# A nanobody against a Paracoccus monooxygenase

The starting design was a 125-residue nanobody (VHH) modelled against a helix and a neighbouring strand of a monooxygenase from Paracoccus. All structures and binding effects described here were predicted by computation, and none was measured.

Target sequence: MQLIVRYTHADPATFRTAFDADAEDRGRNGLTLLQLWREDDGHSWALFQVGNPKAARDYLKGAAAVFAAQAGVTATDAHFVETV

Starting nanobody: DVQLVESGGGLVQPGGSLRLSCAASGRSISTMVMGWFRQAPGKAREFVVAIDWEGKIYDAVSLEGRFTISRDNAKNTVYLQINSLRPEDTAVYYCASIDVEAFGGGRSYKLKVYWGQGTLVTVSS

Backbone model:
Amino acid sequence: MQLIVRYTHADPATFRTAFDADAEDRGRNGLTLLQLWREDDGHSWALFQVGNPKAARDYLKGAAAVFAAQAGVTATDAHFVETV
Amino acid sequence: DVQLVESGGGLVQPGGSLRLSCAASGRSISTMVMGWFRQAPGKAREFVVAIDWEGKIYDAVSLEGRFTISRDNAKNTVYLQINSLRPEDTAVYYCASIDVEAFGGGRSYKLKVYWGQGTLVTVSS
Repeated sequence: MQLIVRYTHADPATFRTAFDADAEDRGRNGLTLLQLWREDDGHSWALFQVGNPKAARDYLKGAAAVFAAQAGVTATDAHFVETV
Repeated sequence: DVQLVESGGGLVQPGGSLRLSCAASGRSISTMVMGWFRQAPGKAREFVVAIDWEGKIYDAVSLEGRFTISRDNAKNTVYLQINSLRPEDTAVYYCASIDVEAFGGGRSYKLKVYWGQGTLVTVSS
């Protein structure tokens, strides 16, 4: 199971700094970064391996808010996906 | 589509207590994550505490439990109780609301962030 996320952000450098700083907290919630892409100056994409689906959902409901505020993220669109 | 207005800031002495309010309008906060952040002069905005719609609290470990969030959905209002105030707590305090929507039985999530204008807390003799 993986999690694919699109972030809408105000500033790519601010986003990247906060994104890198959030890695330990994501890891504690079973999210391991597989890939990070920049779409344009206002959008980035990330793919995560999901080791604990319940912890990942709890992270998305709560701790992701702290990350979003620090990263200048104004919107997130996240999907749990399976390999086919 | 959510407006947030913080109030209750002011000048307080070290060791004192203060209660901040965040009045929301435009939408009910009952399904949102609500949080408090602060920004001291010349510093980055810092996470203080948040509460989700199920009442789970997320707090910054470095603040040693001196900051307590509560919500009153009937008044569409969130509160921050600040105890044992220190000079380093001097900052503009911001309320944030995060609309987190789950779809497909929790298979998909959408998040939007809204900010208030802030209220100044000054801790000084």

Numbering is sequential along each chain rather than by an antibody scheme. The nanobody's CDR3 ran alongside the target strand from Thr74 to Phe80, pairing with it through backbone hydrogen bonds. Side chains from all three CDRs and the framework lay against the target helix, between Arg57 and Ala69.

## The CDR3 strand and its neighbours

The first mutant combined Y58R, K110R and K112I. Binder Tyr58 had rested on target Gly62 and Lys110 on target Asp77, while Lys112 only grazed target Thr74 and Ala75. Computed binding went up, and all three replacements were carried forward. Ile112 packed on target Ala75, whereas both arginines made only glancing contacts. The new nonpolar contact may have helped, but it was not tested alone.

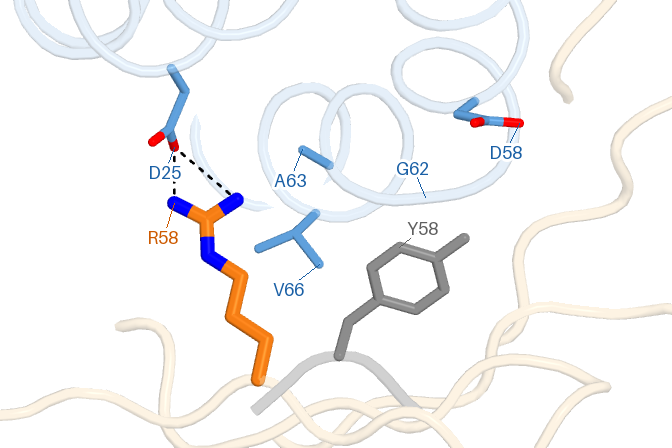
Y58R near target Gly62, Ala63 and Val66, with the old side chain in gray, the new one in orange and target residues in blue. Each close-up shows one of several predicted models, with close polar atoms joined by dashes; the text goes by what most predictions agree on, which may be fewer bonds.

G106P and V113E altered two binder residues whose backbones took part in hydrogen bonds, Gly106 to target Arg57 and Val113 to target Thr74. The pair was predicted to weaken binding greatly, and no reliable pose emerged. Proline may have distorted the loop, or glutamate may have brought charge too near the alanine-rich helix.

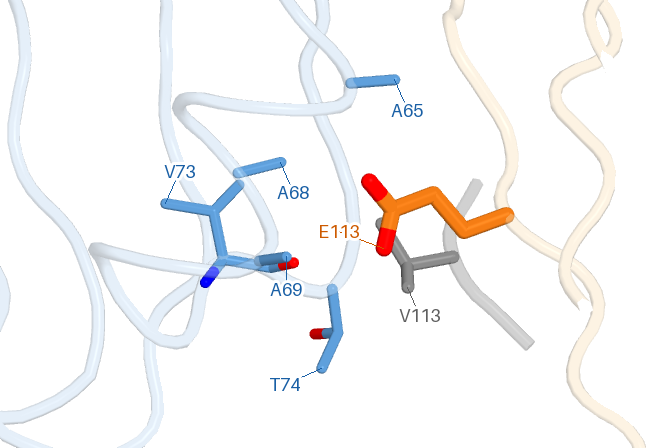
V113E beside target Ala68, Ala69, Val73 and Thr74.

Next came V100Q, S108T and L111I. Binder Val100 had packed on target Lys61, Ser108 had hydrogen-bonded to target His79, and Leu111 had touched target Ala64 while pairing with Thr76. Computed binding fell steeply. Most contacts survived, but Ile111 packed on target Thr76 instead of Ala64. Branching closer to the backbone may have fitted poorly there, though the other replacements could also have contributed.

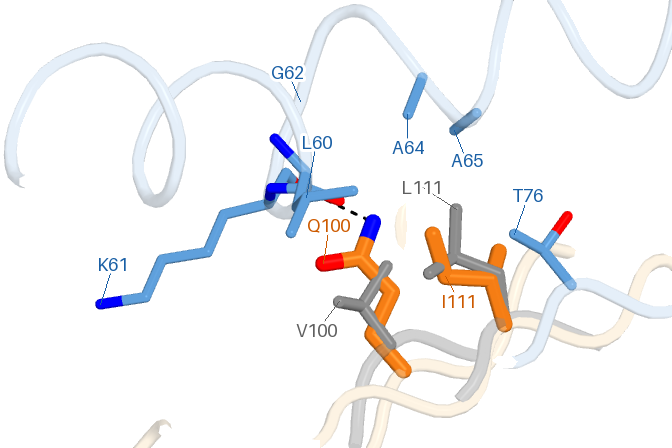
L111I and V100Q with target Lys61, Ala64, Ala65 and Thr76.

G106D and Y109Q replaced the binder glycine bonded to target Arg57 and the tyrosine lying against target Arg57, Leu60, Lys61 and Phe80. The prediction was for much weaker binding. Both positions kept their backbone hydrogen bonds, but Gln109 lost the ring's packing, and binder Ile112 left target Ala75. Strand pairing apparently could not compensate for the missing aromatic surface.

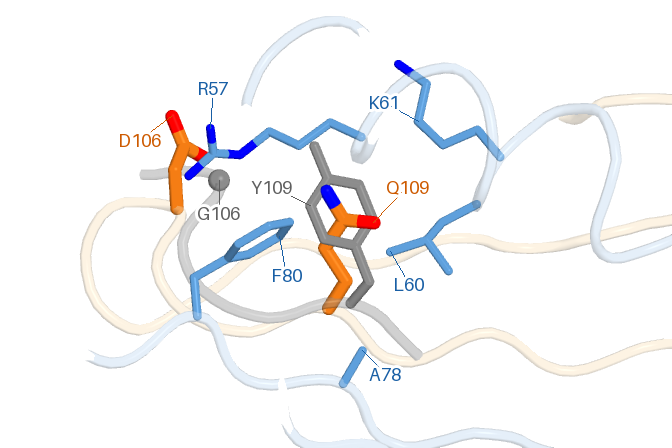
Y109Q and G106D with target Arg57, Leu60, Lys61 and Phe80.

M32H, R58Y and I112K changed a binder methionine with no lasting contact, the arginine skimming target Ala63 and Val66, and the isoleucine on target Ala75. Computed binding went down. His32 made no stable contact, Tyr58 packed on target Val66, and Lys112 only brushed the strand. Binder Leu111 also shifted from target Ala64 to Ala68. The result was consistent with a preference for nonpolar packing at position 112.

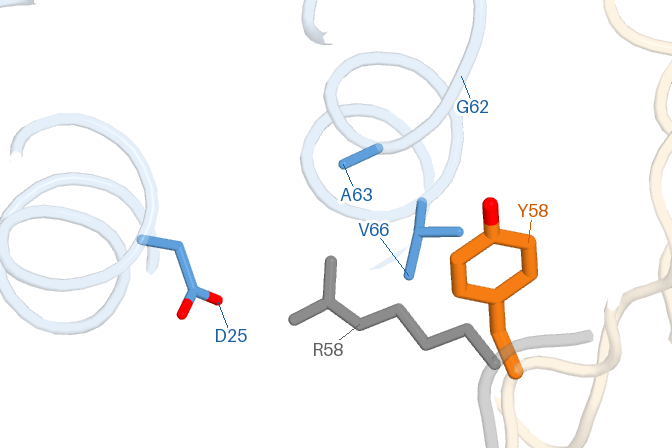
R58Y near target Gly62, Ala63 and Val66.

R58K was paired with S108D, replacing the binder's loosely engaged Arg58 and the serine bonded to target His79. This mutant was predicted to weaken binding. Lys58 formed a salt bridge with target Asp25, and Asp108 both hydrogen-bonded to and packed on target His79, so the contacts did not explain the decline.

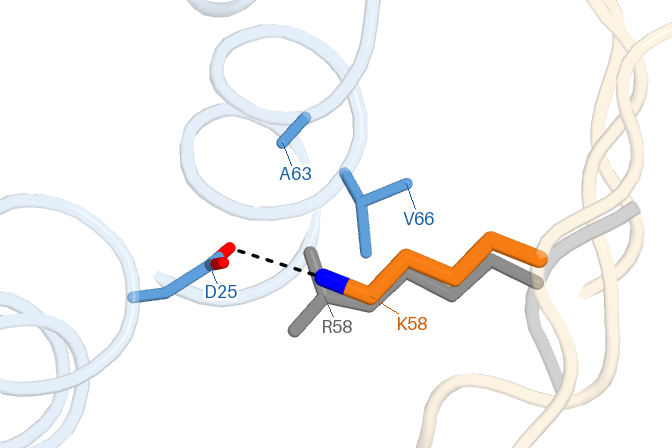
R58K with target Asp25, Ala63 and Val66.

Another mutant joined R58K to I98L and R110V. Binder Ile98 had packed on target Ala65, while Arg58 lightly touched the helix and Arg110 the strand. Computed binding dropped. Lys58 reached target Val66 and Gln70, Leu98 added target Ala69, and Val110 remained peripheral. However, binder Leu111 lost target Ala64 and Ile112 lost Ala75, suggesting that gains on the helix came at the expense of CDR3 packing.

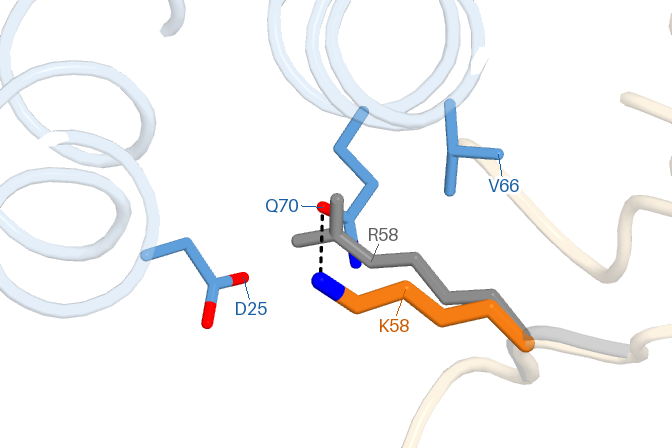
R58K with target Asp25, Val66 and Gln70, the earlier binder superposed on the new pose.

G106Y and I112L exchanged the binder glycine at target Arg57 and the isoleucine on target Ala75. Computed binding was essentially unchanged, and the best design so far was retained. Both contacts persisted. Position 106 evidently had room for a ring, and leucine seemed an adequate substitute at 112.

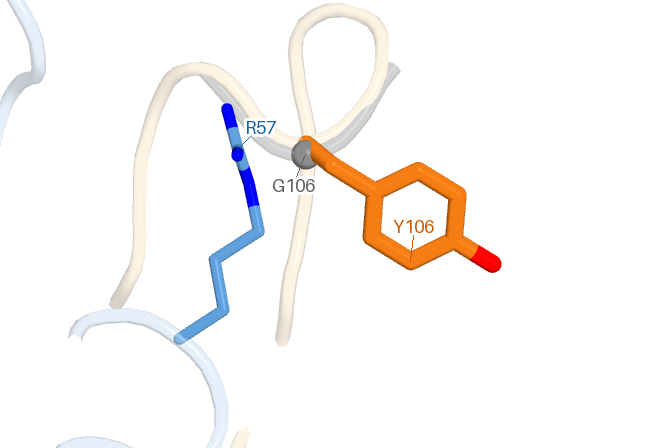
G106Y beside target Arg57.

W53D, R110P and V113N were made together. Binder Trp53 had packed on target Lys61, Arg110 had skimmed target Thr76 and Asp77, and Val113 had paired with target Thr74. A large loss of binding was predicted, with no dependable pose. Proline lacks a backbone NH and restricts the chain, so it may have disrupted the strand, although the three effects could not be separated.

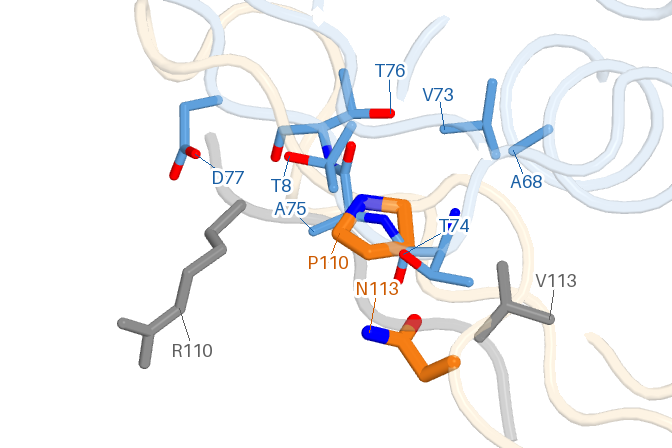
V113N and R110P along target Thr74 to Asp77, the mutant superposed on the earlier pose.

## CDR2 and the helix face

E54D, I98V and R107K were all conservative replacements. Binder Glu54 had no persistent contact, Ile98 lay on target Ala65, and Arg107 paired through its backbone with target Phe80. They were predicted to strengthen binding, and this mutant became the best design so far. The shorter residues behaved like their predecessors, leaving the gain without an obvious cause. In this model, binder Arg58 packed on target Gly62 and Ala63, Arg110 formed a salt bridge with target Asp77, and Leu111 touched target Ala65 as well as Ala64.

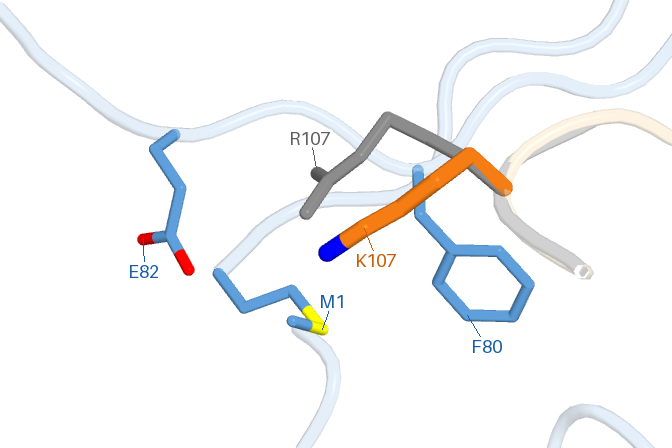
R107K near target Met1, Phe80 and Glu82.

A50I and R58Y replaced a binder alanine just within reach of target Val66 and the arginine on target Gly62 and Ala63. Computed binding went down sharply. Ile50 packed on target Val66, but Tyr58 found no stable contact. Binder Phe37 and Phe47 lost target Gln70, and Leu111 lost target Ala65. The added bulk at position 50 may have pushed the helix away.

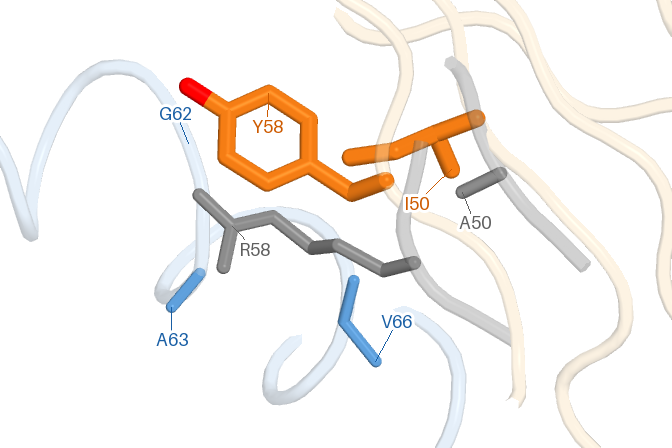
R58Y and A50I facing target Gly62, Ala63 and Val66.

D52V and Y109L changed a binder aspartate grazing target Gly62 and the tyrosine wedged between helix and strand. Weaker binding was predicted. Val52 packed on target Gly62, while binder Arg58 lost that contact and Leu111 lost target Ala65. Leu109 kept target Lys61 and Phe80 but not Arg57 or Leu60, probably because it covered less surface than a ring.

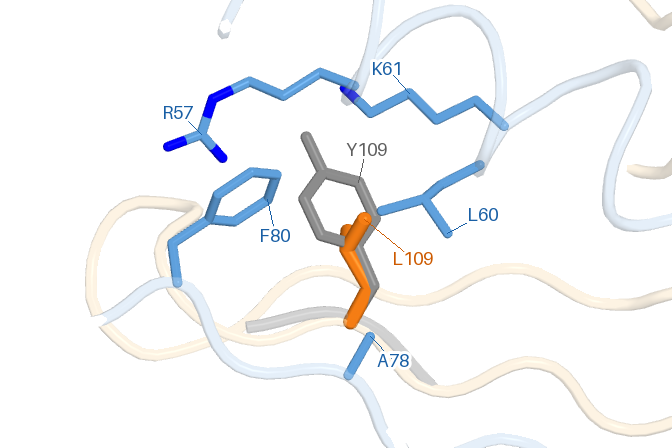
Y109L with target Arg57, Leu60, Lys61 and Phe80.

V33H, R58I and S108G removed the binder valine on target Ala65, the arginine on target Gly62 and Ala63, and the serine bonded to target His79. Computed binding declined markedly. His33 kept target Ala65 and hydrogen-bonded to the backbone of target Lys61, and binder Phe103 reached target His79. Yet Ile58 made little contact, Gly108 lost the hydrogen bond, and Leu111 left target Ala65. These losses probably outweighed the gains.

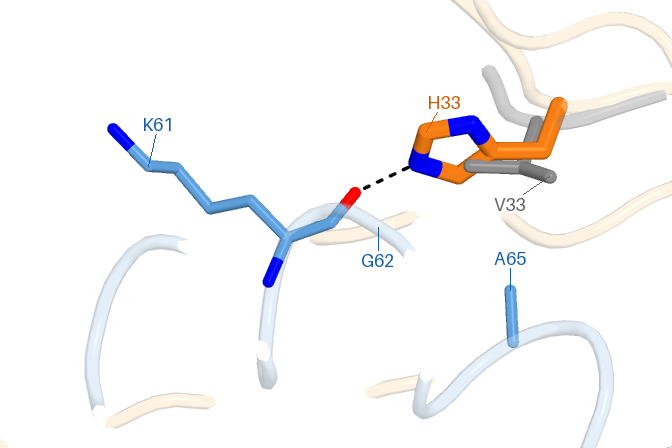
V33H with target Lys61, Gly62 and Ala65.

## Between the helix and the strand

R110E and L111D placed acids where binder Arg110 had formed a salt bridge with target Asp77 and Leu111 had packed on target Ala64 and Ala65. They were predicted to weaken binding severely, and the complex could not be placed with confidence. Glu110 would probably repel target Asp77, while Asp111 would bury a charge against methyl groups.

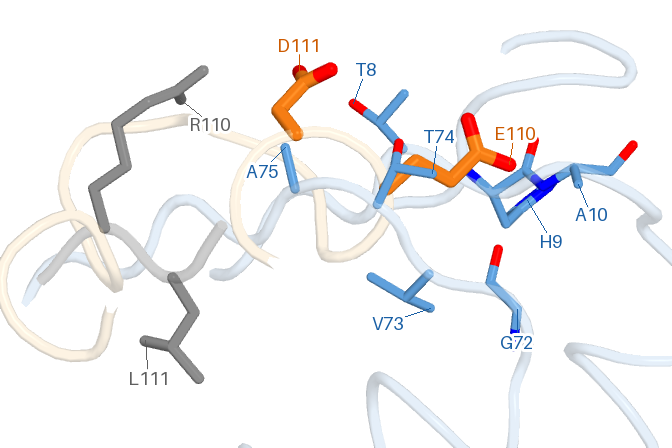
L111D and R110E near target Val73, Thr74 and Ala75, the mutant superposed on the earlier pose.

G106L and Y109F replaced the binder glycine, by then only brushing target Arg57 and Phe80, and the tyrosine spanning helix and strand. Computed binding held level, and neither replacement was kept. Leu106 packed on target Arg57, and Phe109 reproduced the tyrosine's contacts. The ring therefore seemed to matter more than its hydroxyl.

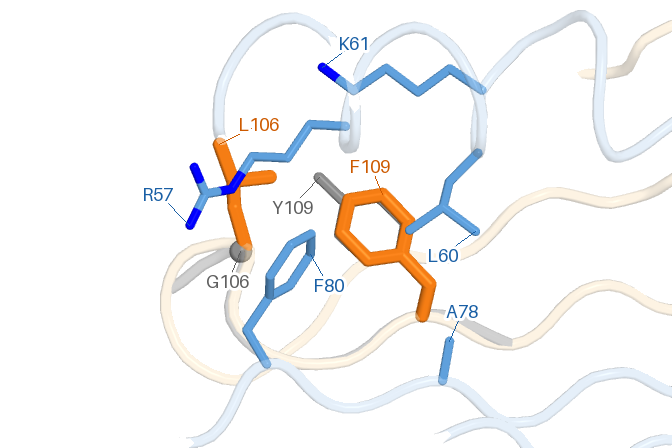
Y109F and G106L with target Arg57, Leu60, Lys61 and Phe80.

Y109S and L111F changed the binder residues paired with target Ala78 and Thr76, both of which also packed on the helix. Computed binding fell a long way. The strand slipped in register, with Ser109 pairing with target Thr76 and Phe111 with Thr74. Phe111 packed widely, but binder Arg58, Val100 and Ile112 each lost packing. Moving the ring along the strand apparently displaced the whole interface.

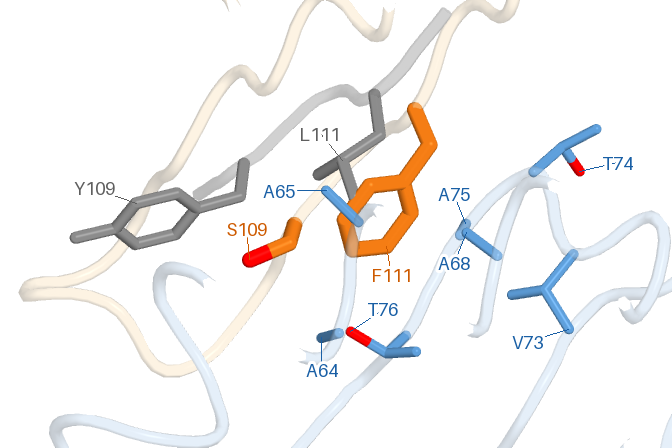
L111F and Y109S with target Ala64, Ala65, Thr74 and Thr76, the earlier binder superposed on the new pose.

V33H, D52P and L111D altered binder Val33 on target Ala65, Asp52 near target Gly62, and Leu111 on target Ala64 and Ala65. Far weaker binding was predicted, without a credible pose. Burying aspartate at 111 was again a plausible cause, though histidine or proline may have added to the damage.

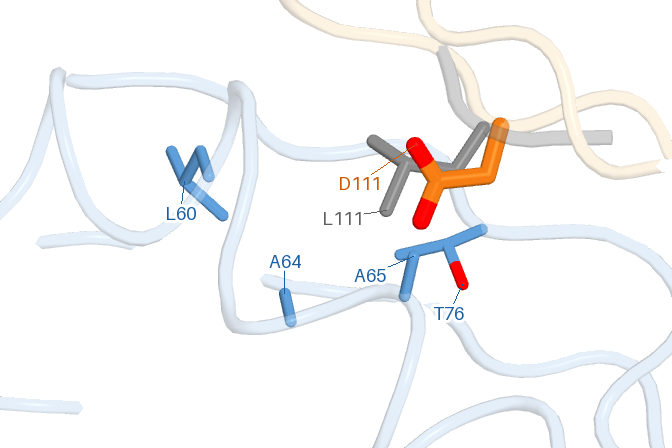
L111D with target Leu60, Ala64, Ala65 and Thr76.

W53S accompanied R58Y. Binder Trp53 now only grazed target Lys61, while Arg58 packed on target Gly62 and Ala63. Computed binding rose, and both replacements were carried forward. Ser53 made no lasting contact, but Tyr58 covered target Gly62, Ala63 and Val66. A flat ring plausibly suited this low-relief surface, but only with compatible neighbours, since R58Y had also appeared in two mutants with weaker predicted binding.

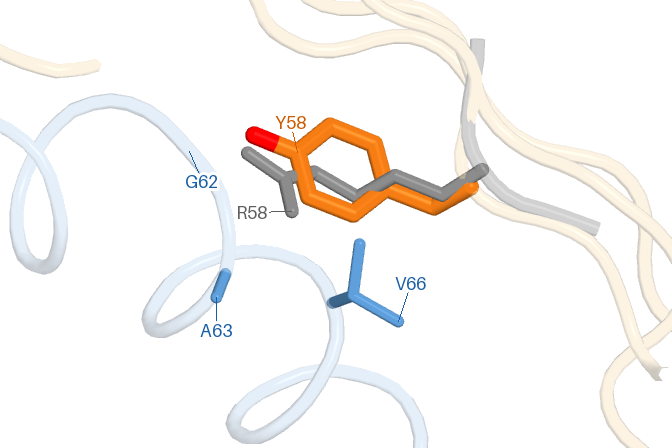
R58Y against target Gly62, Ala63 and Val66.

S108V, Y109K and L111R replaced the binder serine bonded to target His79, the tyrosine on target Arg57, Leu60 and Phe80, and the leucine on target Ala64 and Ala65. Computed binding dropped heavily, and no trustworthy pose was found. Valine could not supply the side-chain hydrogen bond, and the new positive charges probably fitted badly on nonpolar patches near target Arg57 and Lys61.

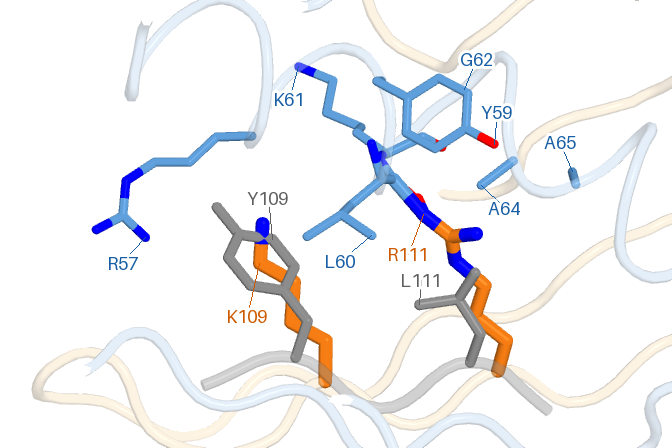
L111R and Y109K with target Arg57, Leu60, Lys61, Ala64 and Ala65.

## The resulting interface

The best design overall was the mutant that added W53S and R58Y. It differed from the start by W53S, E54D, I98V, R107K, K110R and K112I, with position 58 back to tyrosine. Its predicted binding was far stronger than the starting design's, and its interface was modelled with confidence.

Final nanobody: DVQLVESGGGLVQPGGSLRLSCAASGRSISTMVMGWFRQAPGKAREFVVAIDSDGKIYDAVSLEGRFTISRDNAKNTVYLQINSLRPEDTAVYYCASVDVEAFGGGKSYRLIVYWGQGTLVTVSS

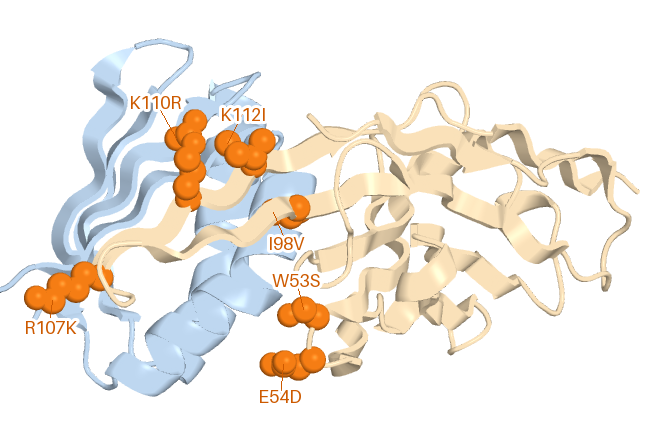
The final complex, with the target in pale blue, the binder in pale orange and side chains differing from the start as orange spheres.

The predictions favored a CDR3 strand held in register, with binder positions 107, 109, 111 and 113 paired to target Phe80, Ala78, Thr76 and Thr74. Along it, they favored tyrosine or phenylalanine at 109 and leucine at 111. Serine at 108 for target His79, arginine at 110 for target Asp77, and isoleucine or leucine at 112 for target Ala75 completed the preferred pattern, while position 106 accepted bulky neutral residues.

On the target helix, the favored design used compact valines at binder positions 33, 98, 100 and 113, the framework rings of Phe37, Phe47 and Trp115, and Tyr58 with alanine retained at 50. Because replacements were always made in groups, these preferences remain inferences. The predictions argued against losing the ring at 109, placing charge at 111, putting polar residues at 113, introducing proline in or beside the paired strand, and adding contacts that displace existing packing.